# Swapping side chains on a minibinder for an EthD domain protein

A tryptophan sits in a loop of the target, an EthD domain-containing protein from Pseudomonadota, beside helices rich in aspartate and arginine. An 81-residue minibinder faces this patch, mostly through its second helix. Nothing here has been measured: every structure and every effect on binding comes from a computational prediction.

Target sequence: MPAAIFVVRATVPDPAQRDAFDRWYRDVHLPDAIKSFGARKAWRVWSLTDPAVHQAMYQFDDTAAMERAVDGEEMKRLIADFNRDWPEVTRTRESFALAQIVGE

Starting binder: SESLSERLNRLFEKLGVSEEKRREIYRAGYRNEGLYGSEARRIREAAGGEDTPEVRRALRELARRYARRLRAILVRLLSEP

Structure prediction before any mutation:
């Protein structure tokens, strides 16, 4: 079964909030989410072309594991937490099957 | 060197503050910082970016208000079971 990657793309429109959002994601949200999802790995990036755009990625052992996490109760809680703290931030979500990694 | 959050984590561990309570405290702090930043930006923009005594006074009062807001949140969170 191929590994799966769940991606959350966030747009933080107020530049004055981006540093706080960054530190919150680092210290609170990503650690909470990787544990809550049971994901194998998580990482996050800021876009180099649109400074408002942040992306978090979560790797799962297979698509079934990803679907259980994304469709589960912990996902609902994480969404509620996000919406409470960052109502100005919009998000899109997409799921991927991991096709290939080359290199380290 | 050690960040403020790393120092706070050691203190919370020493005092037995749960991981869930720590998340709530950090969440409140970072949200409070973001709200301050947004309002400070609006104050500077209203003054056309000028650094006047009036702007500096407004920003000091804003900082005091957000410090009070955070303290009230922390008192509530640390007082609850």
């Amino acid at each position: 079964m191929p590994a799966a990657i769940f991606v959350v793309r966030a747009t933080v429109p107020d530049p004055a909030q981006r540093d706080a959002f960054d530190r919150w994601y680092r210290d609170v949200h990503l650690p909470d989410a990787i544990k809550s999802f049971g994901a194998r790995k998580a990482w996050r990036v800021w876009s180099l072309t649109d400074p408002a755009v942040h992306q978090a990625m979560y790797q799962f052992d297979d698509t079934a594991a990803m679907e259980r996490a994304v469709d589960g109760e912990e996902m609902k809680r994480l969404i509620a937490d996000f919406n409470r703290d960052w109502p100005e931030v919009t998000r899109t979500r997409e799921s991927f099957a991991l096709a290939q990694i080359v290199g380290e | 060197s050690e960040s403020l959050s790393e120092r706070l984590n050691r203190l919370f561990e020493k005092l037995g503050v749960s991981e869930e309570k720590r998340r709530e405290i950090y969440r409140a702090g970072y949200r409070n910082e973001g709200l301050y930043g947004s309002e400070a930006r609006r104050i500077r923009e209203a003054a056309g970016g000028e650094d006047t005594p009036e702007v500096r006074r407004a920003l000091r009062e804003l900082a005091r208000r957000y410090a009070r807001r955070l303290r009230a949140i922390l008192v509530r969170l640390l007082s609850e079971p």

In the starting model, binder Y30 lies against target R23, W24, D27 and V28, near the loop tryptophan, W86. Around it, binder R27 forms salt bridges with target D81 and D85, binder E33 with target R23, and binder R41 with target D14. Each step applies one or more script-chosen swaps to the current lead, the best binder so far.

## Step 1: G34A

G34A is predicted to strengthen binding. The glycine, in helix 2, only grazes target A16, Q17 and A20, whereas alanine rests against target Q17 and W86. Its methyl group probably fills a small gap, and alanine also favors a helix more than glycine does. This design becomes the current lead.

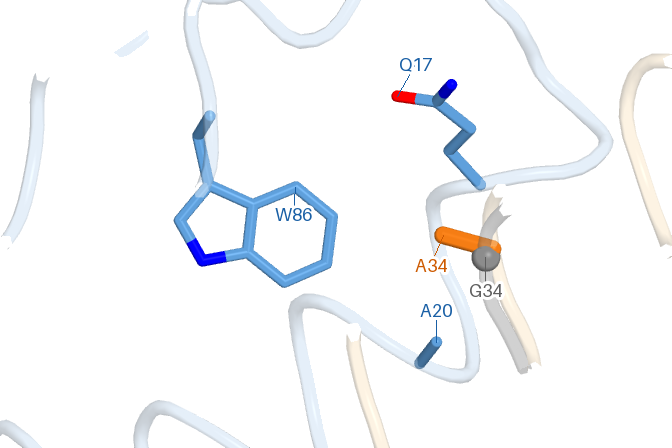
G34A beside target Q17, A20 and W86, with the old side chain in gray, the new one in orange and target residues in blue. These views use one predicted model apiece and draw its polar contacts as dashes; the text counts only contacts that most of the models share.

## Step 2: R27K + A34D + S38V

Together, R27K + A34D + S38V are predicted to destabilize the complex severely. In the current lead, binder R27 pairs with target D81 and D85, A34 touches target Q17 and W86, and S38 hydrogen-bonds to target D14 and Q17.

The variant cannot be placed reliably, so its contacts are unknown. Valine lacks serine's hydroxyl, aspartate brings charge to a snug spot, and lysine offers fewer hydrogen bonds than arginine. Any of these could be responsible, and none is kept.

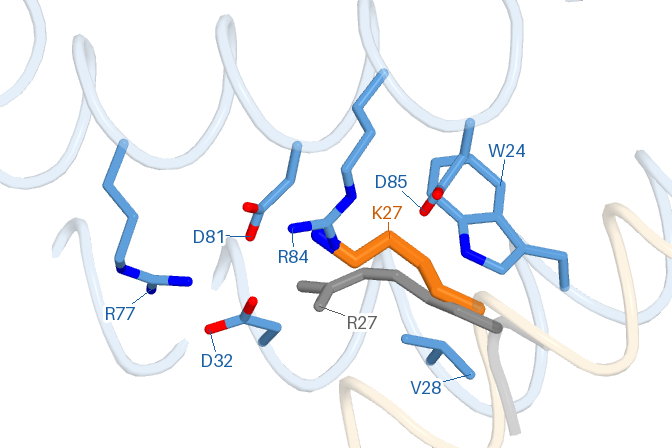
R27K, with the variant laid onto the earlier design's pose, among target residues including W24, D81, R84 and D85.

## Step 3: Y26K + G37R

Affinity is expected to stay about the same with Y26K + G37R. Lysine leans on target V28 as the tyrosine does. Arginine makes fuller contact with target A16 than glycine, but brings its positive charge near target R23. Elsewhere, binder R27 gains contact with target W24, while binder E19 loses its salt bridge to target K35. The gains and losses may cancel, and the current lead stays.

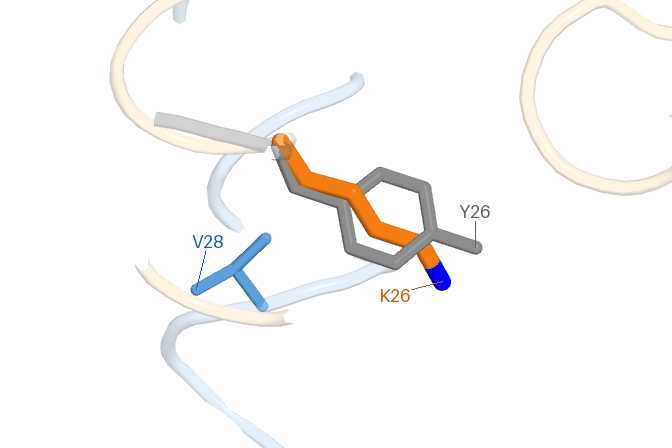
Y26K next to target V28.

## Step 4: A34H + R41E

The pair A34H + R41E is predicted to weaken binding sharply. Histidine may be too bulky for the space alanine occupies by target Q17 and W86. Binder R41 lies along target P15 and A16 and pairs with D14, so glutamate there would set one acid against another. No dependable pose emerges to test either idea, and both swaps are dropped.

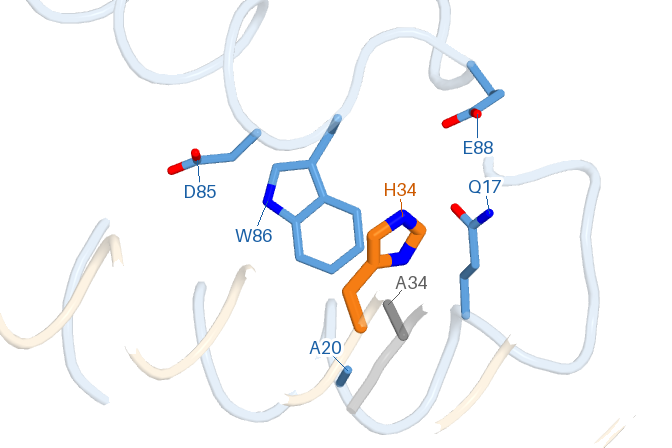
A34H with target Q17, A20, D85, W86 and E88.

## Step 5: Y26L + G49N

Y26L + G49N is predicted to leave binding essentially unchanged. Leucine preserves the tyrosine's contact with target V28, suggesting that an aromatic ring is unnecessary there. Binder position 49 lies in a loop and makes no lasting contact with the target as either glycine or asparagine. Neither swap is carried forward.

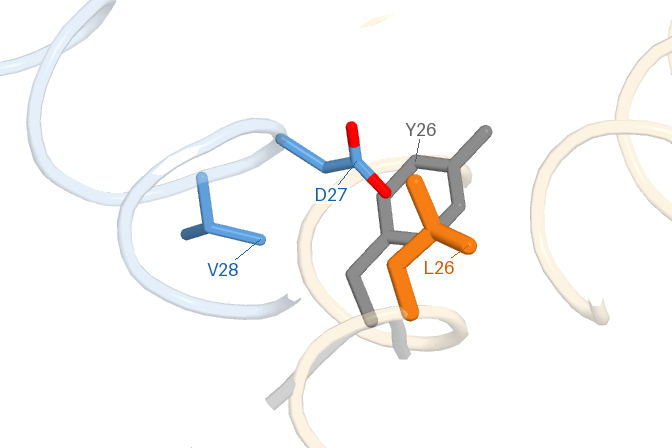
Y26L beside target D27 and V28.

## Step 6: E24D + Y30I + A34L

Combining E24D + Y30I + A34L is expected to reduce affinity greatly. In the current lead, binder E24 pairs with target R84 while sitting near the like charge of D81. Binder Y30 spreads across the target helix and hydrogen-bonds to its D27.

Isoleucine has neither that flat ring nor its hydroxyl, aspartate shortens the reach at position 24, and leucine at 34 may crowd target Q17 and W86. These remain possibilities, since the model finds no convincing arrangement for the variant. The current lead is retained.

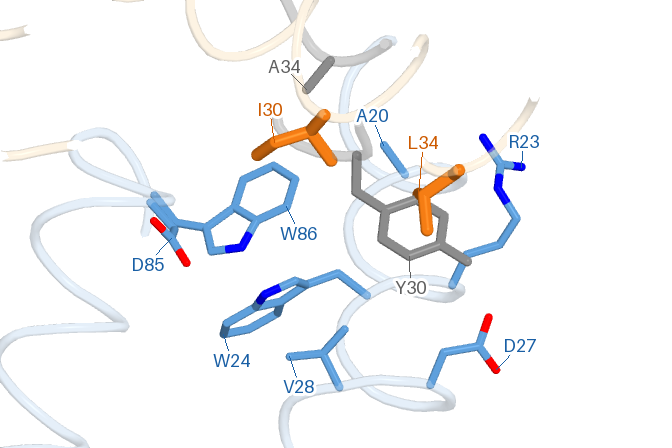
Y30I and A34L with target residues including R23, W24, D27, V28 and W86.

## Step 7: R23E + E24D + Y30F

R23E + E24D + Y30F is predicted to impair binding severely. Binder R23 touches target V28 and forms a salt bridge with D32, an attraction that glutamate would reverse. Phenylalanine keeps the ring at position 30 but cannot hydrogen-bond to target D27, and the shorter acid at 24 may miss target R84.

The variant's placement is uncertain, and it is set aside. This step and the previous one both alter Y30, but they also share E24D, so the tyrosine's importance is not isolated.

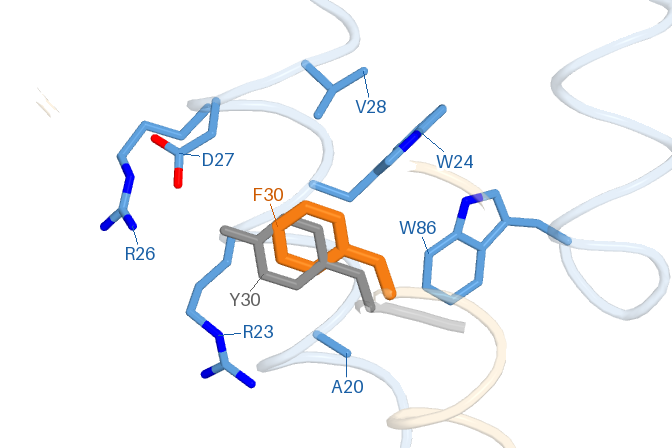
Y30F among target residues including R23, W24, D27 and V28.

## Step 8: S5N + R31N + R41L

The swaps S5N + R31N + R41L are predicted to destabilize the complex greatly, leaving no trustworthy pose. Binder S5, in helix 1, only brushes target D27. Binder R31, in helix 2, rests on target D85, hydrogen-bonds to its backbone and pairs with target E88. Asparagine may be too short to do the same, and leucine at 41 cannot form the salt bridge to target D14. The current lead stands.

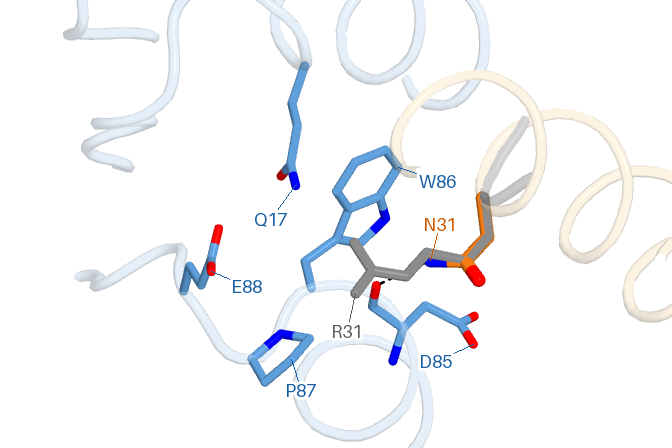
R31N with target Q17, D85, W86, P87 and E88.

## Step 9: R31I + R68A

R31I + R68A is expected to enhance affinity. Isoleucine gives up arginine's hydrogen bond to the target D85 backbone and its salt bridge to E88, and settles against target D85 and W86. Binder position 68, in helix 3, has no stable target contact before or after.

Elsewhere, binder R23 loses its salt bridge to target D32 and its unfavorable closeness to target R77, and binder E24 loses its pairing with target R84. Nonpolar contact with the tryptophan may be worth more than these salt bridges, which must compete with water. Both swaps enter the current lead.

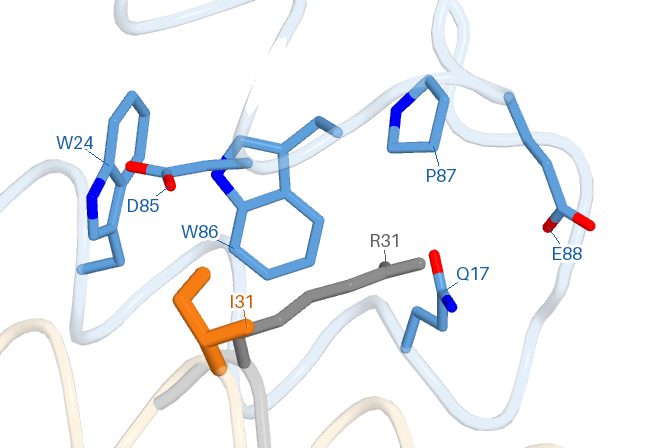
R31I among target residues including D85, W86 and E88.

## Step 10: I31R

Reverting with I31R, while keeping A68, is predicted to weaken binding. Arginine recovers its bonds to the target D85 backbone and E88 but loses the contact with W86. Binder Y26, R27 and R41 also regain contacts with target V28, D81 and P15, respectively, yet these do not compensate.

This single swap isolates position 31 and supports the idea that nonpolar packing suits it better than added polar bonds. Isoleucine stays.

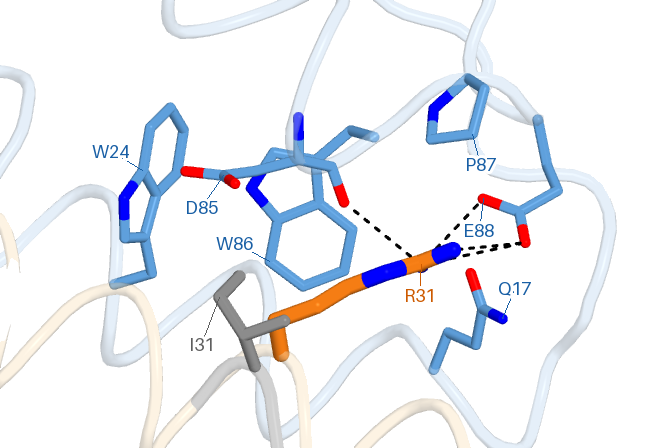
I31R among target residues including D85, W86 and E88.

## Step 11: R27Y

On its own, R27Y is expected to reduce affinity drastically. In the current lead, binder R27 lies against target W24, V28 and D85 and forms a salt bridge with D85, despite the nearby positive charge of target R84. The variant has no reliable pose, but a rigid, neutral ring probably cannot replace a long, flexible chain with a charged tip. Arginine is kept.

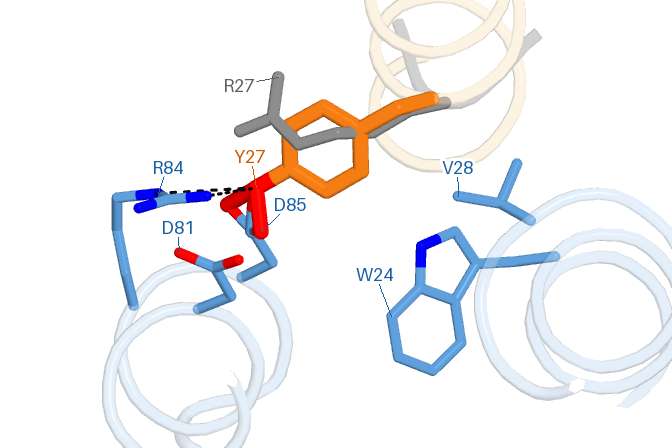
R27Y with target W24, V28, D81, R84 and D85.

## Step 12: I31N + R41Y

I31N + R41Y is predicted to impair binding heavily. Asparagine puts a polar amide where isoleucine meets target D85 and W86. Tyrosine replaces an arginine that touches target A16 and pairs with D14. The model cannot settle on a complex, and the swaps are discarded. Each replacement of binder R41 so far accompanies a large predicted loss, though always alongside other swaps.

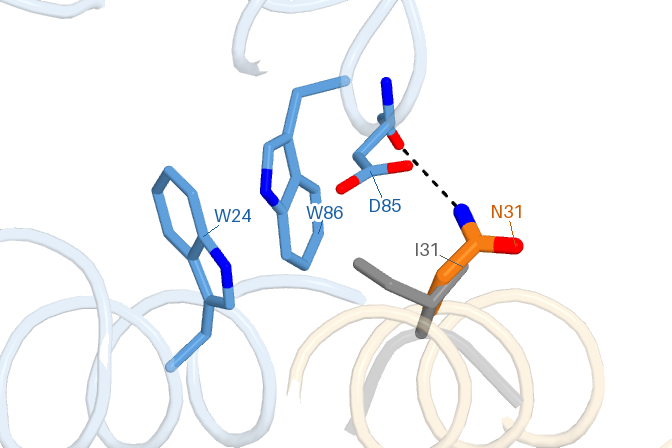
I31N beside target W24, D85 and W86.

## Step 13: E33R

The charge reversal E33R is predicted to destabilize the complex markedly. Binder E33 sits against target A20 and forms a salt bridge with target R23. An arginine here would probably turn that attraction into repulsion, although the variant's own contacts cannot be established. The current lead keeps its glutamate.

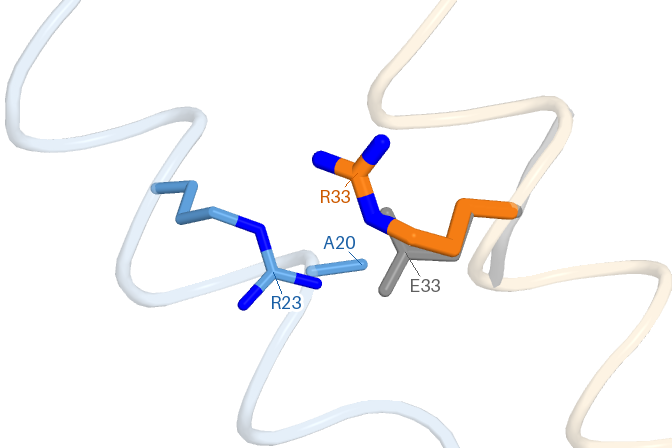
E33R, with the variant laid onto the earlier design's pose, near target A20 and R23.

## Step 14: Y26L + R27Y + E33D

Y26L + R27Y + E33D is predicted to weaken binding greatly, and no credible pose results. Binder Y26 only skims target D27 and V28 in the current lead, so leucine seems an unlikely cause. R27Y removes the charge that pairs with target D85 and, judging by step 11, could account for the loss alone. That leaves open whether the shorter acid at 33 can still reach target R23. None of the swaps is adopted.

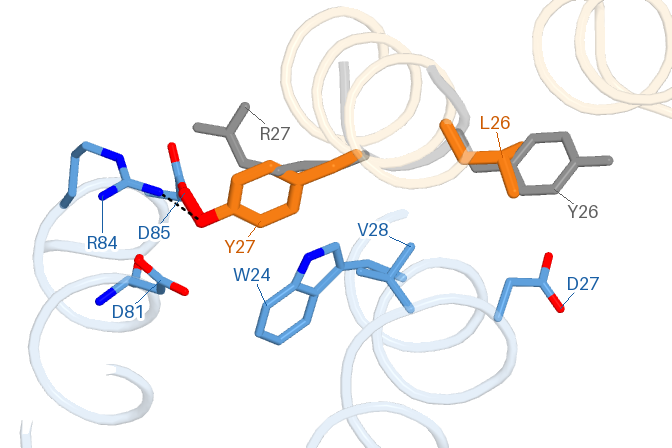
R27Y and Y26L with target W24, D27, V28, D81, R84 and D85.

## Step 15: S5W

S5W is expected to reduce affinity. Serine lies just within reach of target R26 and D27, while the much larger tryptophan makes no consistent target contact. Binder R41 gains a contact with target P15. These small changes do not clearly explain the result, and the current lead is unchanged.

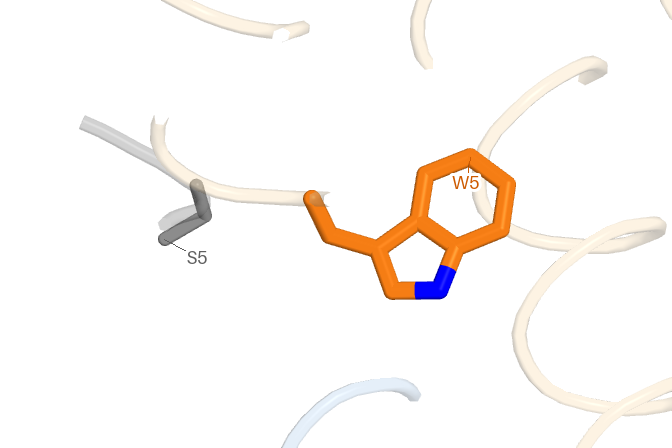
S5W, with the old binder laid onto the new pose and no target residue close enough to draw.

## Step 16: S5D + Y26K + L77V

S5D + Y26K + L77V is predicted to strengthen binding greatly. Where serine hardly meets the target, binder D5 lies against target R23 and forms salt bridges with target R23 and R26, though it also nears the negative charge of target D27. Binder K26 replaces tyrosine's glancing contacts with packing and a salt bridge to that same D27. Position 77, in binder helix 3, has no persistent target contact as leucine or valine.

The new acid and base plausibly work together to match the neighboring charges on the target helix. Y26K brings no predicted gain in the different setting of step 3, however, and no variant separates these swaps. All three are kept.

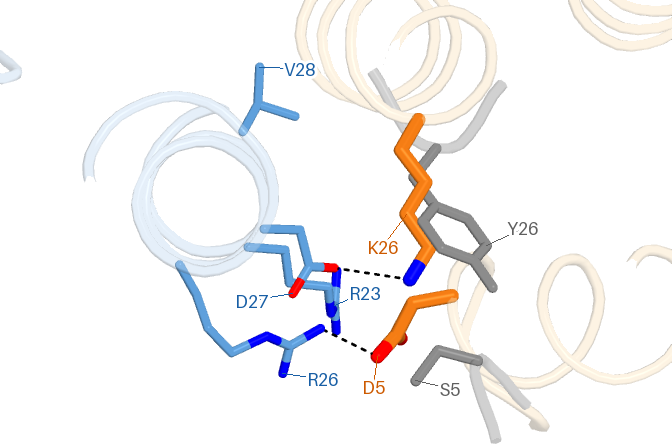
S5D and Y26K, with the old binder laid onto the new pose, beside target R23, R26, D27 and V28.

## The resulting design

The design from step 16 is the best overall, carrying S5D + Y26K + R31I + G34A + R68A + L77V. Together these swaps are predicted to improve binding greatly over the start, and the interface is modelled with confidence.

Final binder: SESLDERLNRLFEKLGVSEEKRREIKRAGYINEALYGSEARRIREAAGGEDTPEVRRALRELARRYAARLRAILVRVLSEP

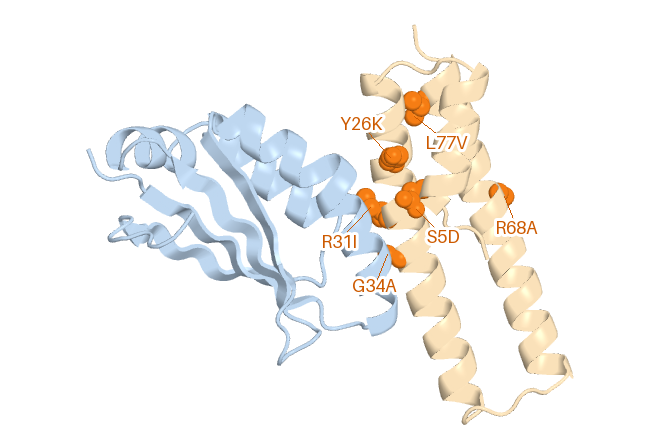
The final complex, with the target in pale blue, the binder in pale orange and side chains that differ from the start as orange spheres.

## What this target wants from a binder

Beside target W86, the predictions favor nonpolar side chains: isoleucine at binder position 31 and alanine at 34, each supported by a single swap. Larger residues at 34 appear only in combinations with large predicted losses, so small looks safest.

Around that patch, they favor complementary charges. Single swaps support arginine at binder position 27, facing target D85, and glutamate at 33, facing target R23. Combined swaps point to aspartate at 5 for target R23 and R26, lysine at 26 for target D27, and arginine at 41 for target D14. Similarly indirect evidence favors keeping binder Y30, with its ring on the target helix and its hydrogen bond to D27, and binder S38, which hydrogen-bonds to target D14 and Q17.

In the binder, the predictions argue against a positive charge at 33, tyrosine at 27 and tryptophan at 5. They also caution against chasing every salt bridge, since at position 31 the side chain that packs against the target's tryptophan is predicted to bind better than the one that pairs with its E88.